Interviewer: The target is a DUF5611 family protein from Methanomicrobiales: MEEFEVKRGSTKDLASRIPIELSRHFGCEPEPAGGGFAIAYGAIRRLIATPGPEGKTLRVEIETDPSVDDDAVILDTIRKRNAFLEGATGFSSKERVKRSKKKAGA

The starting nanobody, numbered sequentially along its chain, is: QVQLQESGGGLVQPGGSLRLSCAASGSILSIFDVGWYRQAPGKQRELVAAILLGTYLKYADSVKGRFTISRDNAKNTVYLQMNSLKPEDTAVYYCTAFNLGDGLSYWGQGTQVTVSS

Structure prediction before any mutation:
Amino acid sequence: MEEFEVKRGSTKDLASRIPIELSRHFGCEPEPAGGGFAIAYGAIRRLIATPGPEGKTLRVEIETDPSVDDDAVILDTIRKRNAFLEGATGFSSKERVKRSKKKAGA
Amino acid sequence: QVQLQESGGGLVQPGGSLRLSCAASGSILSIFDVGWYRQAPGKQRELVAAILLGTYLKYADSVKGRFTISRDNAKNTVYLQMNSLKPEDTAVYYCTAFNLGDGLSYWGQGTQVTVSS
Repeated sequence: MEEFEVKRGSTKDLASRIPIELSRHFGCEPEPAGGGFAIAYGAIRRLIATPGPEGKTLRVEIETDPSVDDDAVILDTIRKRNAFLEGATGFSSKERVKRSKKKAGA
Repeated sequence: QVQLQESGGGLVQPGGSLRLSCAASGSILSIFDVGWYRQAPGKQRELVAAILLGTYLKYADSVKGRFTISRDNAKNTVYLQMNSLKPEDTAVYYCTAFNLGDGLSYWGQGTQVTVSS
């Protein structure tokens, strides 16, 4: 399970935005799961996204499908996972790295 | 600034084993897909092993069954266990954090692995 910081201003509505961002980026209907929502897509057998306390973090758990060995499917899955994370949290991967360094060094 | 630091390289006899470690700064292993690349003299860098989407393991055909990639999130470290080493495994091995969708990649300094016949 991975935990991602959510941008200030995006925390309040995180729980309601999770299924919207999942549907928008993966193109499939999410199902309710454990206080959040789940999808299956491409190389992902199951992705569960849940809001952390007060919507300050996004919790994501991914189980992958090892039977998928098509590189194009894997790449497409990665791109959609990245787009979902940016949409839901408000931070790009580059921004998350910058913020991670600040926490470690501050 | 992302920092990746490899260790564990060295000289080993054919059939031997080495374990490479990659210490990452911050939470880089939870942000990026991670992997190991290698480059032998006069050759292009090639993927050795990667962990994609947190749990999907990808290996080059030449190392399948001999090498195992793993990570320890608590230690912010990626490992490459290399067994049954061959002279053709001789190369500089690089730890890499990357995001294929965004084109971002970060590379360590590399660690030399030499398998003497």

Designer: All structures and outcomes here come from computed predictions, not from binding measurements.

Interviewer: What does L52Y/L104Y do to the nanobody?

Designer: Leu52 in CDR2 rests against the target's Ile78, and Leu104 in CDR3 against its Lys94. The pair is predicted to be tolerated, with no real gain, so the starting design stays. Tyr52 reaches target Ile74 as well as Ile78, and Tyr104 adds a hydrogen bond to Lys94, while binder Gln1 leaves target Lys101. Both sites seem to have room for a ring.

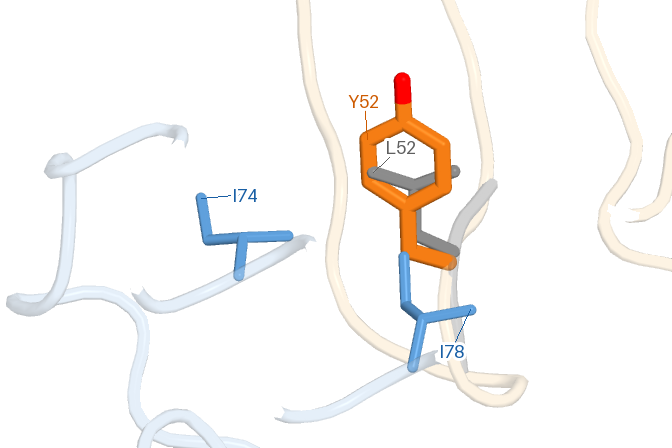
L52Y beside target Ile74 and Ile78, with the old side chain gray, the new one orange and target residues blue. Here and below, any dashes link polar atoms that lie close in one sampled model; the text counts only contacts that most of the models share.

Interviewer: What about S30A/L53S?

Designer: Ser30 in CDR1 only grazes target Glu2 and Phe4, whereas Leu53 in CDR2 nestles among target Thr64, Thr77, Ile78 and Arg81. This variant ranks far lower and has no reliable docked arrangement. Serine probably cannot fill the space leucine occupies, though the two mutations are not separated.

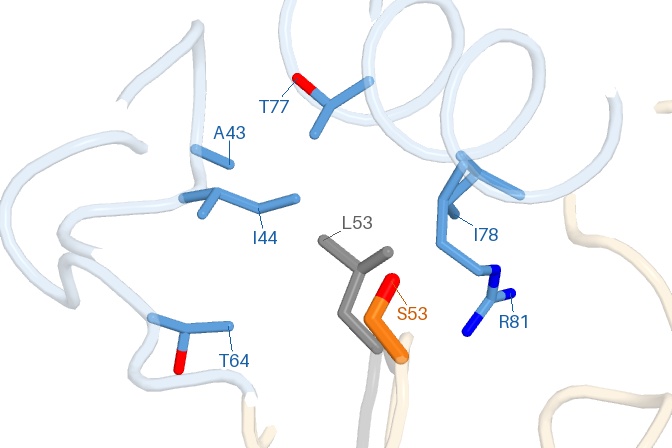
L53S laid onto the earlier design's pose, near target Thr64, Thr77, Ile78 and Arg81.

Interviewer: And L52Y/Y56N?

Designer: Leu52 touches target Ile78. Tyr56, also in CDR2, lies against target Thr64, Pro66 and Ile74, with hydrogen bonds to Thr64 and the Val68 backbone. The modelled interface deteriorates sharply, leaving no dependable pose. Since L52Y is tolerated in the earlier pairing, losing the broad ring of Tyr56 is the likelier cause.

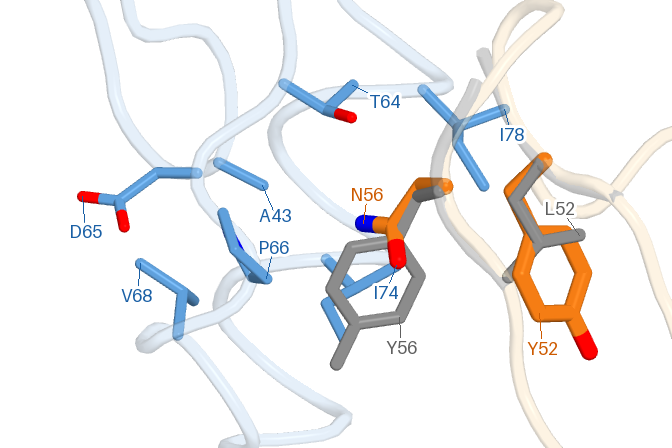
L52Y/Y56N laid onto the earlier design's pose, near target Thr64, Pro66, Val68, Ile74 and Ile78.

Interviewer: How does L52I fare alone?

Designer: It swaps the leucine touching target Ile78 for its isomer. Predicted affinity is far lower, and the nanobody cannot be placed with confidence. Isoleucine branches next to the backbone, unlike leucine or tyrosine, so the trouble may be local shape, although there are no contacts to confirm that.

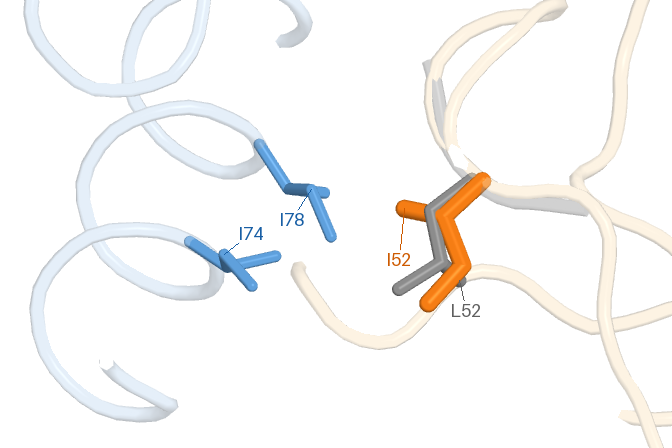
L52I beside target Ile74 and Ile78.

Interviewer: What happens with F32M/K58R?

Designer: Phe32 in CDR1 contacts target Ser93 and Val97, and Lys58 in CDR2 forms a salt bridge with target Asp71. The modelled interface improves, making this the best design so far. Met32 keeps the Val97 contact, and Arg58 both pairs with Asp71 and lies against it.

Elsewhere, binder Ile28, Ile31 and Leu52 pick up target Val97, Phe4 and Ile74, respectively. Ile31 leaves target Ser93 and Arg96, and binder Gln1 leaves Lys101. Flexible methionine may let the loop resettle, and arginine's broad charged group suits a carboxylate, but neither can be credited alone.

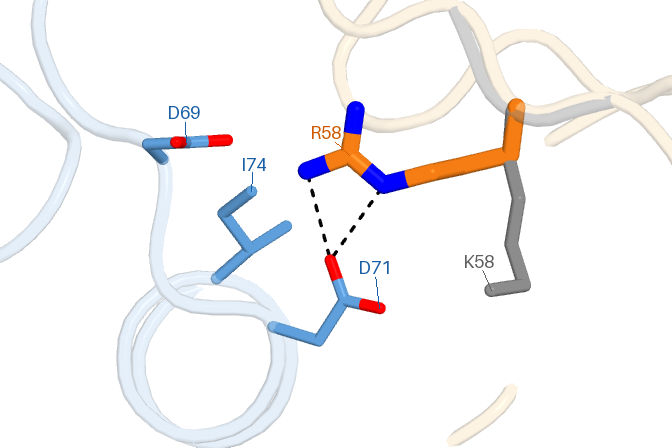
K58R near target Asp69, Asp71 and Ile74, with the old binder laid onto the new pose.

Interviewer: On that background, what does G26N/L52Y do?

Designer: Gly26 in CDR1 has no steady partner, and Leu52 now sits against target Ile74. The ranking is about level, so neither mutation is kept. Asn26 hydrogen-bonds to target Ser100, Tyr52 moves to Ile78, and other gains include a salt bridge from binder Asp33 to target Arg81. However, binder Tyr56 loses its bonds to the target backbone at Ala43 and Asp65, so gains and losses may cancel.

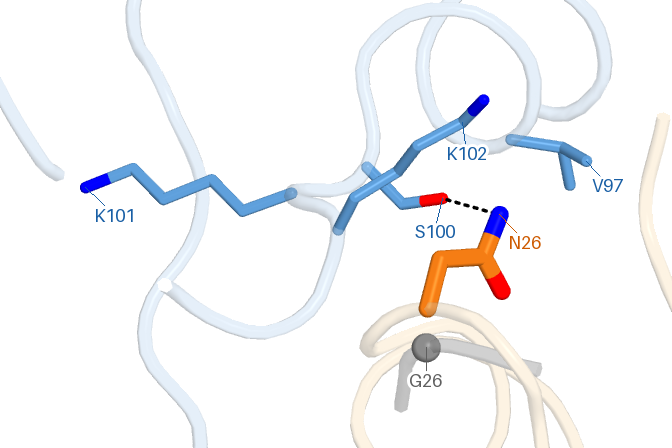
G26N near target Val97, Ser100, Lys101 and Lys102.

Interviewer: How about G101A/D102Y in CDR3?

Designer: Gly101 brushes target Arg79, and Asp102 hydrogen-bonds to target Ser93. The pair is predicted to be severely damaging. Ala101 and Tyr102 lean on those same partners, and binder Asn99 gains a hydrogen bond to target Asn82, but the aspartate's bond is gone. The loop may need that bond, the negative charge or glycine's flexibility.

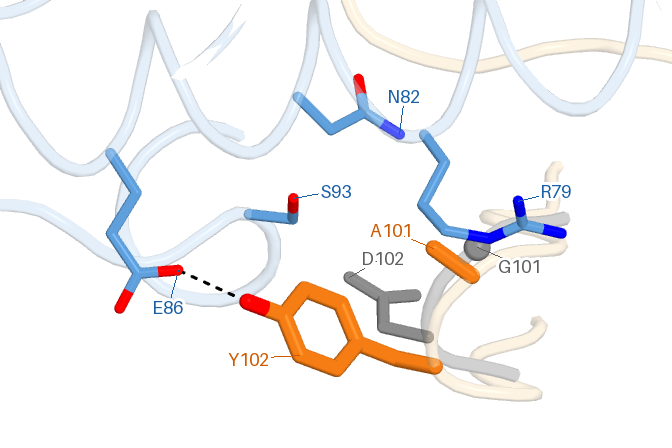
G101A/D102Y with target Arg79, Asn82, Glu86 and Ser93.

Interviewer: What comes of I31S/N99S?

Designer: Ile31 in CDR1 contacts target Phe4 and Val97, while Asn99 in CDR3 hydrogen-bonds to target Ser93. This variant ranks lower. Ser99 bonds to both Asn82 and Ser93 on the target, but Ser31 only skims Phe4 and Arg81. Lost hydrophobic contact at position 31 is a plausible explanation.

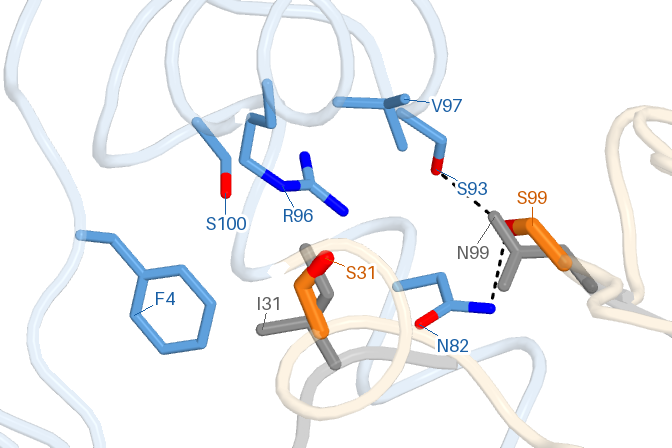
I31S/N99S with target Phe4, Asn82, Ser93 and Val97.

Interviewer: And S30G/Y106W?

Designer: Ser30 hydrogen-bonds to target Glu2, and Tyr106 in CDR3 rests on target Val97. Predicted affinity is essentially unchanged, and the best design so far stands. Trp106 still covers Val97, Gly30 hardly reaches Glu2, and binder Leu100 loses target Leu75. Either ring appears adequate, and the serine's bond looks dispensable here.

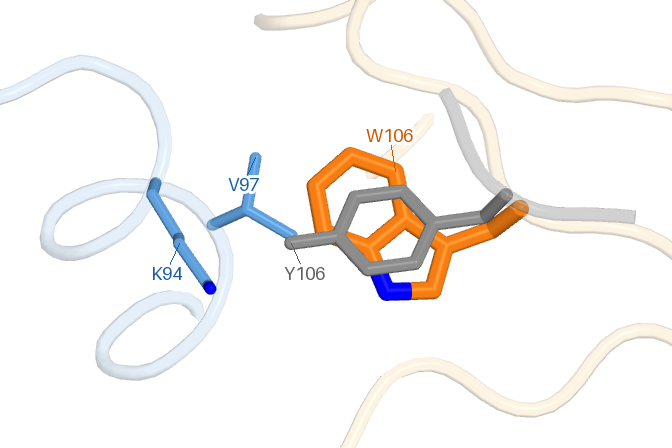
Y106W beside target Lys94 and Val97.

Interviewer: What is the effect of R58M/G101S?

Designer: Arg58 holds the salt bridge to target Asp71, and Gly101 lies at the edge of target Arg79. The modelled interface deteriorates badly, with no trustworthy pose. Methionine cannot replace the charge pairing, but both variants that replace Gly101 fare poorly, so either mutation could be responsible.

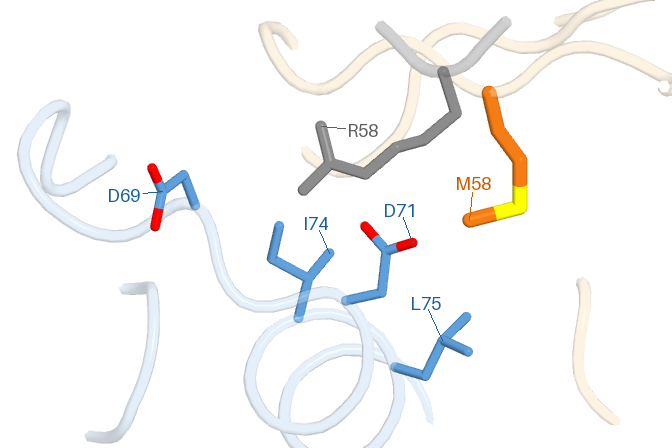
R58M near target Asp69, Asp71, Ile74 and Leu75.

Interviewer: Where does L53T/L100V land?

Designer: Leu53 contacts target Thr77 and Ile78, and Leu100 in CDR3 contacts Leu75 and Ile78 on the same helix. It ranks far lower, and its placement is uncertain. Both replacements are shorter and branch near the backbone, so they may fail to cover this hydrophobic face. Their separate effects are unknown.

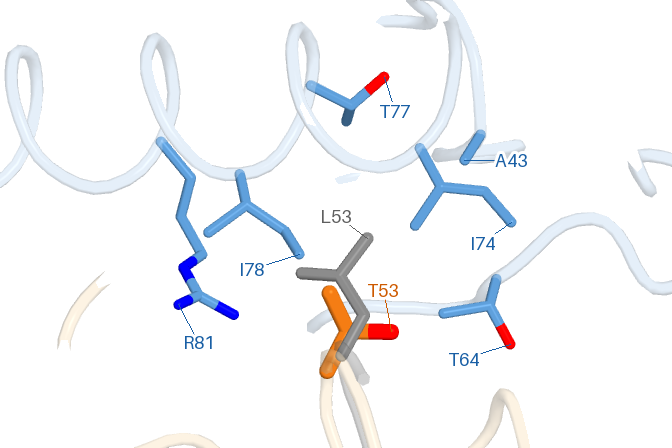
L53T among target Thr64, Ile74, Thr77, Ile78 and Arg81.

Interviewer: What about S30K/I31S?

Designer: Ser30 bonds to target Glu2, and Ile31 spans target Phe4 and Val97. Predicted affinity is lower. Lys30 lies against Glu2 and Phe4 without a salt bridge, while Ser31 touches Phe4 and bonds through its backbone to target Arg81. Both variants containing I31S lose its Val97 contact and fall behind, which suggests a hydrophobic side chain matters there.

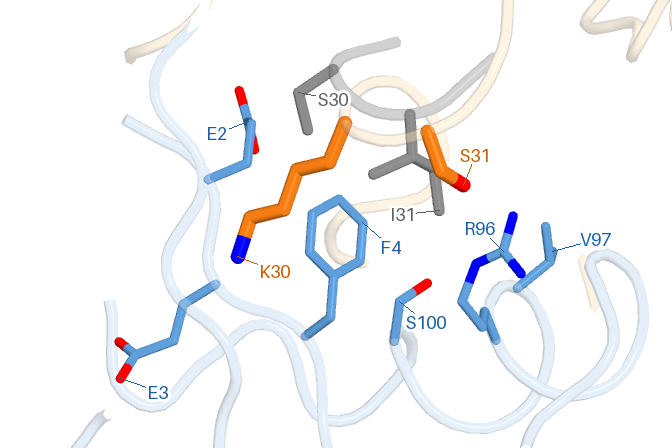
S30K/I31S with target Glu2, Phe4, Arg96 and Val97.

Interviewer: What does D33E do?

Designer: Asp33 in CDR1 pairs with target Arg81 in the starting design, but in the best design so far it merely grazes Ile78. The mutation is predicted to be advantageous and is carried forward. Glu33 lies against Ile78 and forms the Arg81 salt bridge, while binder Leu53 regains target Thr64. The extra methylene probably brings the same charge within easier reach.

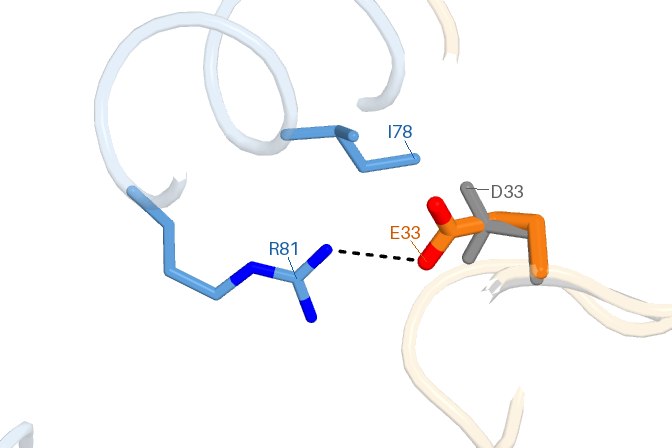
D33E beside target Ile78 and Arg81.

Interviewer: And S27E/E33Q from there?

Designer: Ser27 in CDR1 makes slight contact with target Ser100, and Glu33 has those Ile78 and Arg81 contacts. Predicted affinity is much lower, and no convincing pose emerges. Glutamine keeps the length but lacks the charge, which points to the salt bridge, although the new charge at position 27 could also hurt.

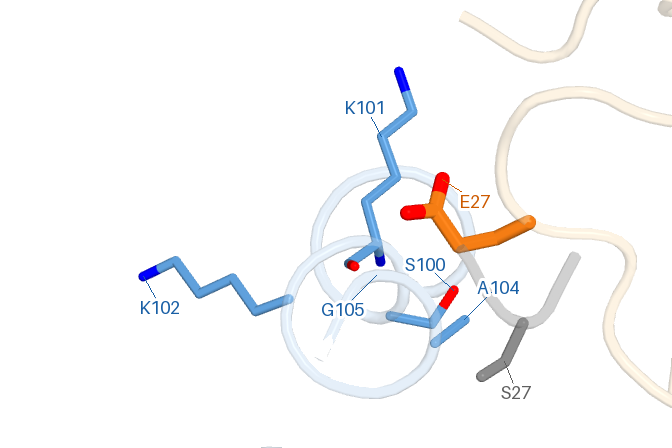
S27E near target Ser100, Lys101 and Lys102.

Interviewer: How does I28Y/N99V compare?

Designer: Ile28 in CDR1 touches target Val97. Asn99 sits against target Asn82 and Ser93, hydrogen-bonding to the latter. The variant ranks higher and becomes the best design so far. Tyr28 reaches target Ser100 and Lys103, and Val99 stays against Ser93 without the bond. Binder Ser27 now contacts Val97 and bonds to its backbone, while the backbone of binder Leu100 bonds to Asn82. The benefit may come partly from these neighbours settling in, and it cannot be assigned to one mutation.

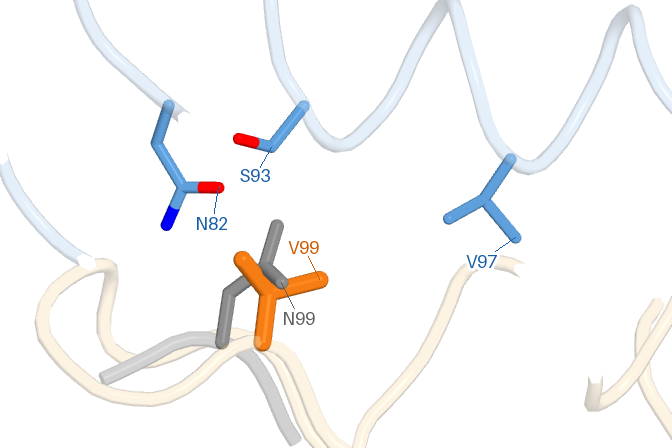
N99V with target Asn82, Ser93 and Val97.

Interviewer: What happens with Y28S?

Designer: It removes the ring lying on target Ser100 and Lys103. The change is predicted to be tolerated, without an advantage, so Tyr28 stays. Ser28 makes a backbone-to-backbone hydrogen bond with Ser100, while binder Ile31 and Asn76 gain target Ser100 and Lys102, respectively. These contacts may compensate, and the ring does not appear essential.

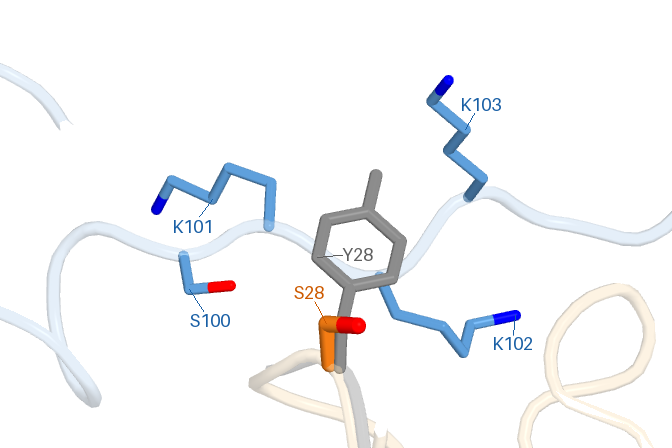
Y28S beside target Ser100, Lys101, Lys102 and Lys103.

Interviewer: And S27G?

Designer: Ser27 touches target Val97 and hydrogen-bonds to its backbone. The modelled interface deteriorates, so serine is retained. Gly27 makes only glancing contacts around target Val97 and Ser100. The backbone of binder Tyr28 gains a bond to Ser100, and binder Leu104 reaches Val97, but these apparently do not offset the lost bond or a looser loop.

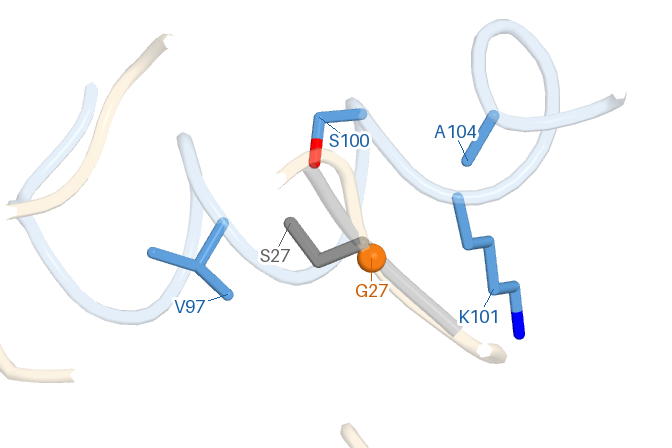
S27G near target Val97, Ser100, Lys101 and Ala104.

Interviewer: Which design is best overall?

Designer: The one carrying I28Y/F32M/D33E/K58R/N99V ranks far higher than the start and has a confidently predicted interface. Its sequence is: QVQLQESGGGLVQPGGSLRLSCAASGSYLSIMEVGWYRQAPGKQRELVAAILLGTYLRYADSVKGRFTISRDNAKNTVYLQMNSLKPEDTAVYYCTAFVLGDGLSYWGQGTQVTVSS

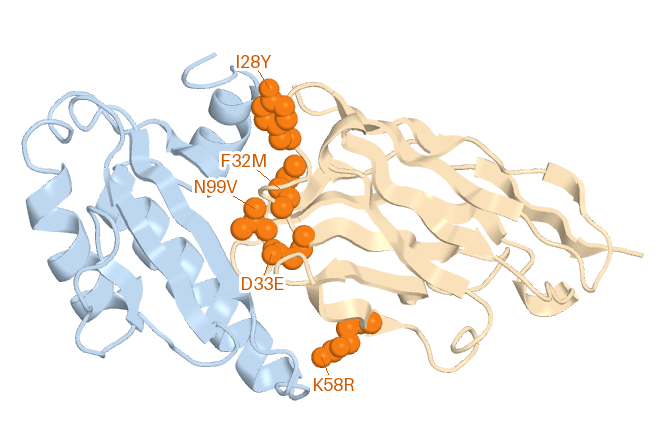
The whole final complex, with the target pale blue, the binder pale orange and side chains that differ from the start as orange spheres.

Interviewer: What does this target want from a binder?

Designer: The predictions favor hydrophobic cover for the target helix bearing Ile74, Leu75 and Ile78, supplied by binder Leu52, Leu53 and Leu100, with Tyr56 adding a ring and hydrogen bonds to the target backbone. Long, complementary charges flank that patch: binder Glu33 meets target Arg81, and binder Arg58 meets target Asp69 and Asp71. Of the retained mutations, only D33E shows its benefit in isolation.

Around target Val97, they favor nonpolar contact from binder Ile31, Met32 and an aromatic residue at 106, plus a hydrogen bond from Ser27. Beside target Ser93, binder Val99 packs while Asp102 supplies a hydrogen bond. Binder positions 28, 30 and 104 appear more permissive.

The clearest things to avoid in the binder are isoleucine at 52 and glycine at 27. With less certainty, because the evidence comes from paired mutations, the predictions also disfavor shrinking residues 31, 53, 56 or 100, neutralizing 33 or 58, and replacing Gly101 or Asp102.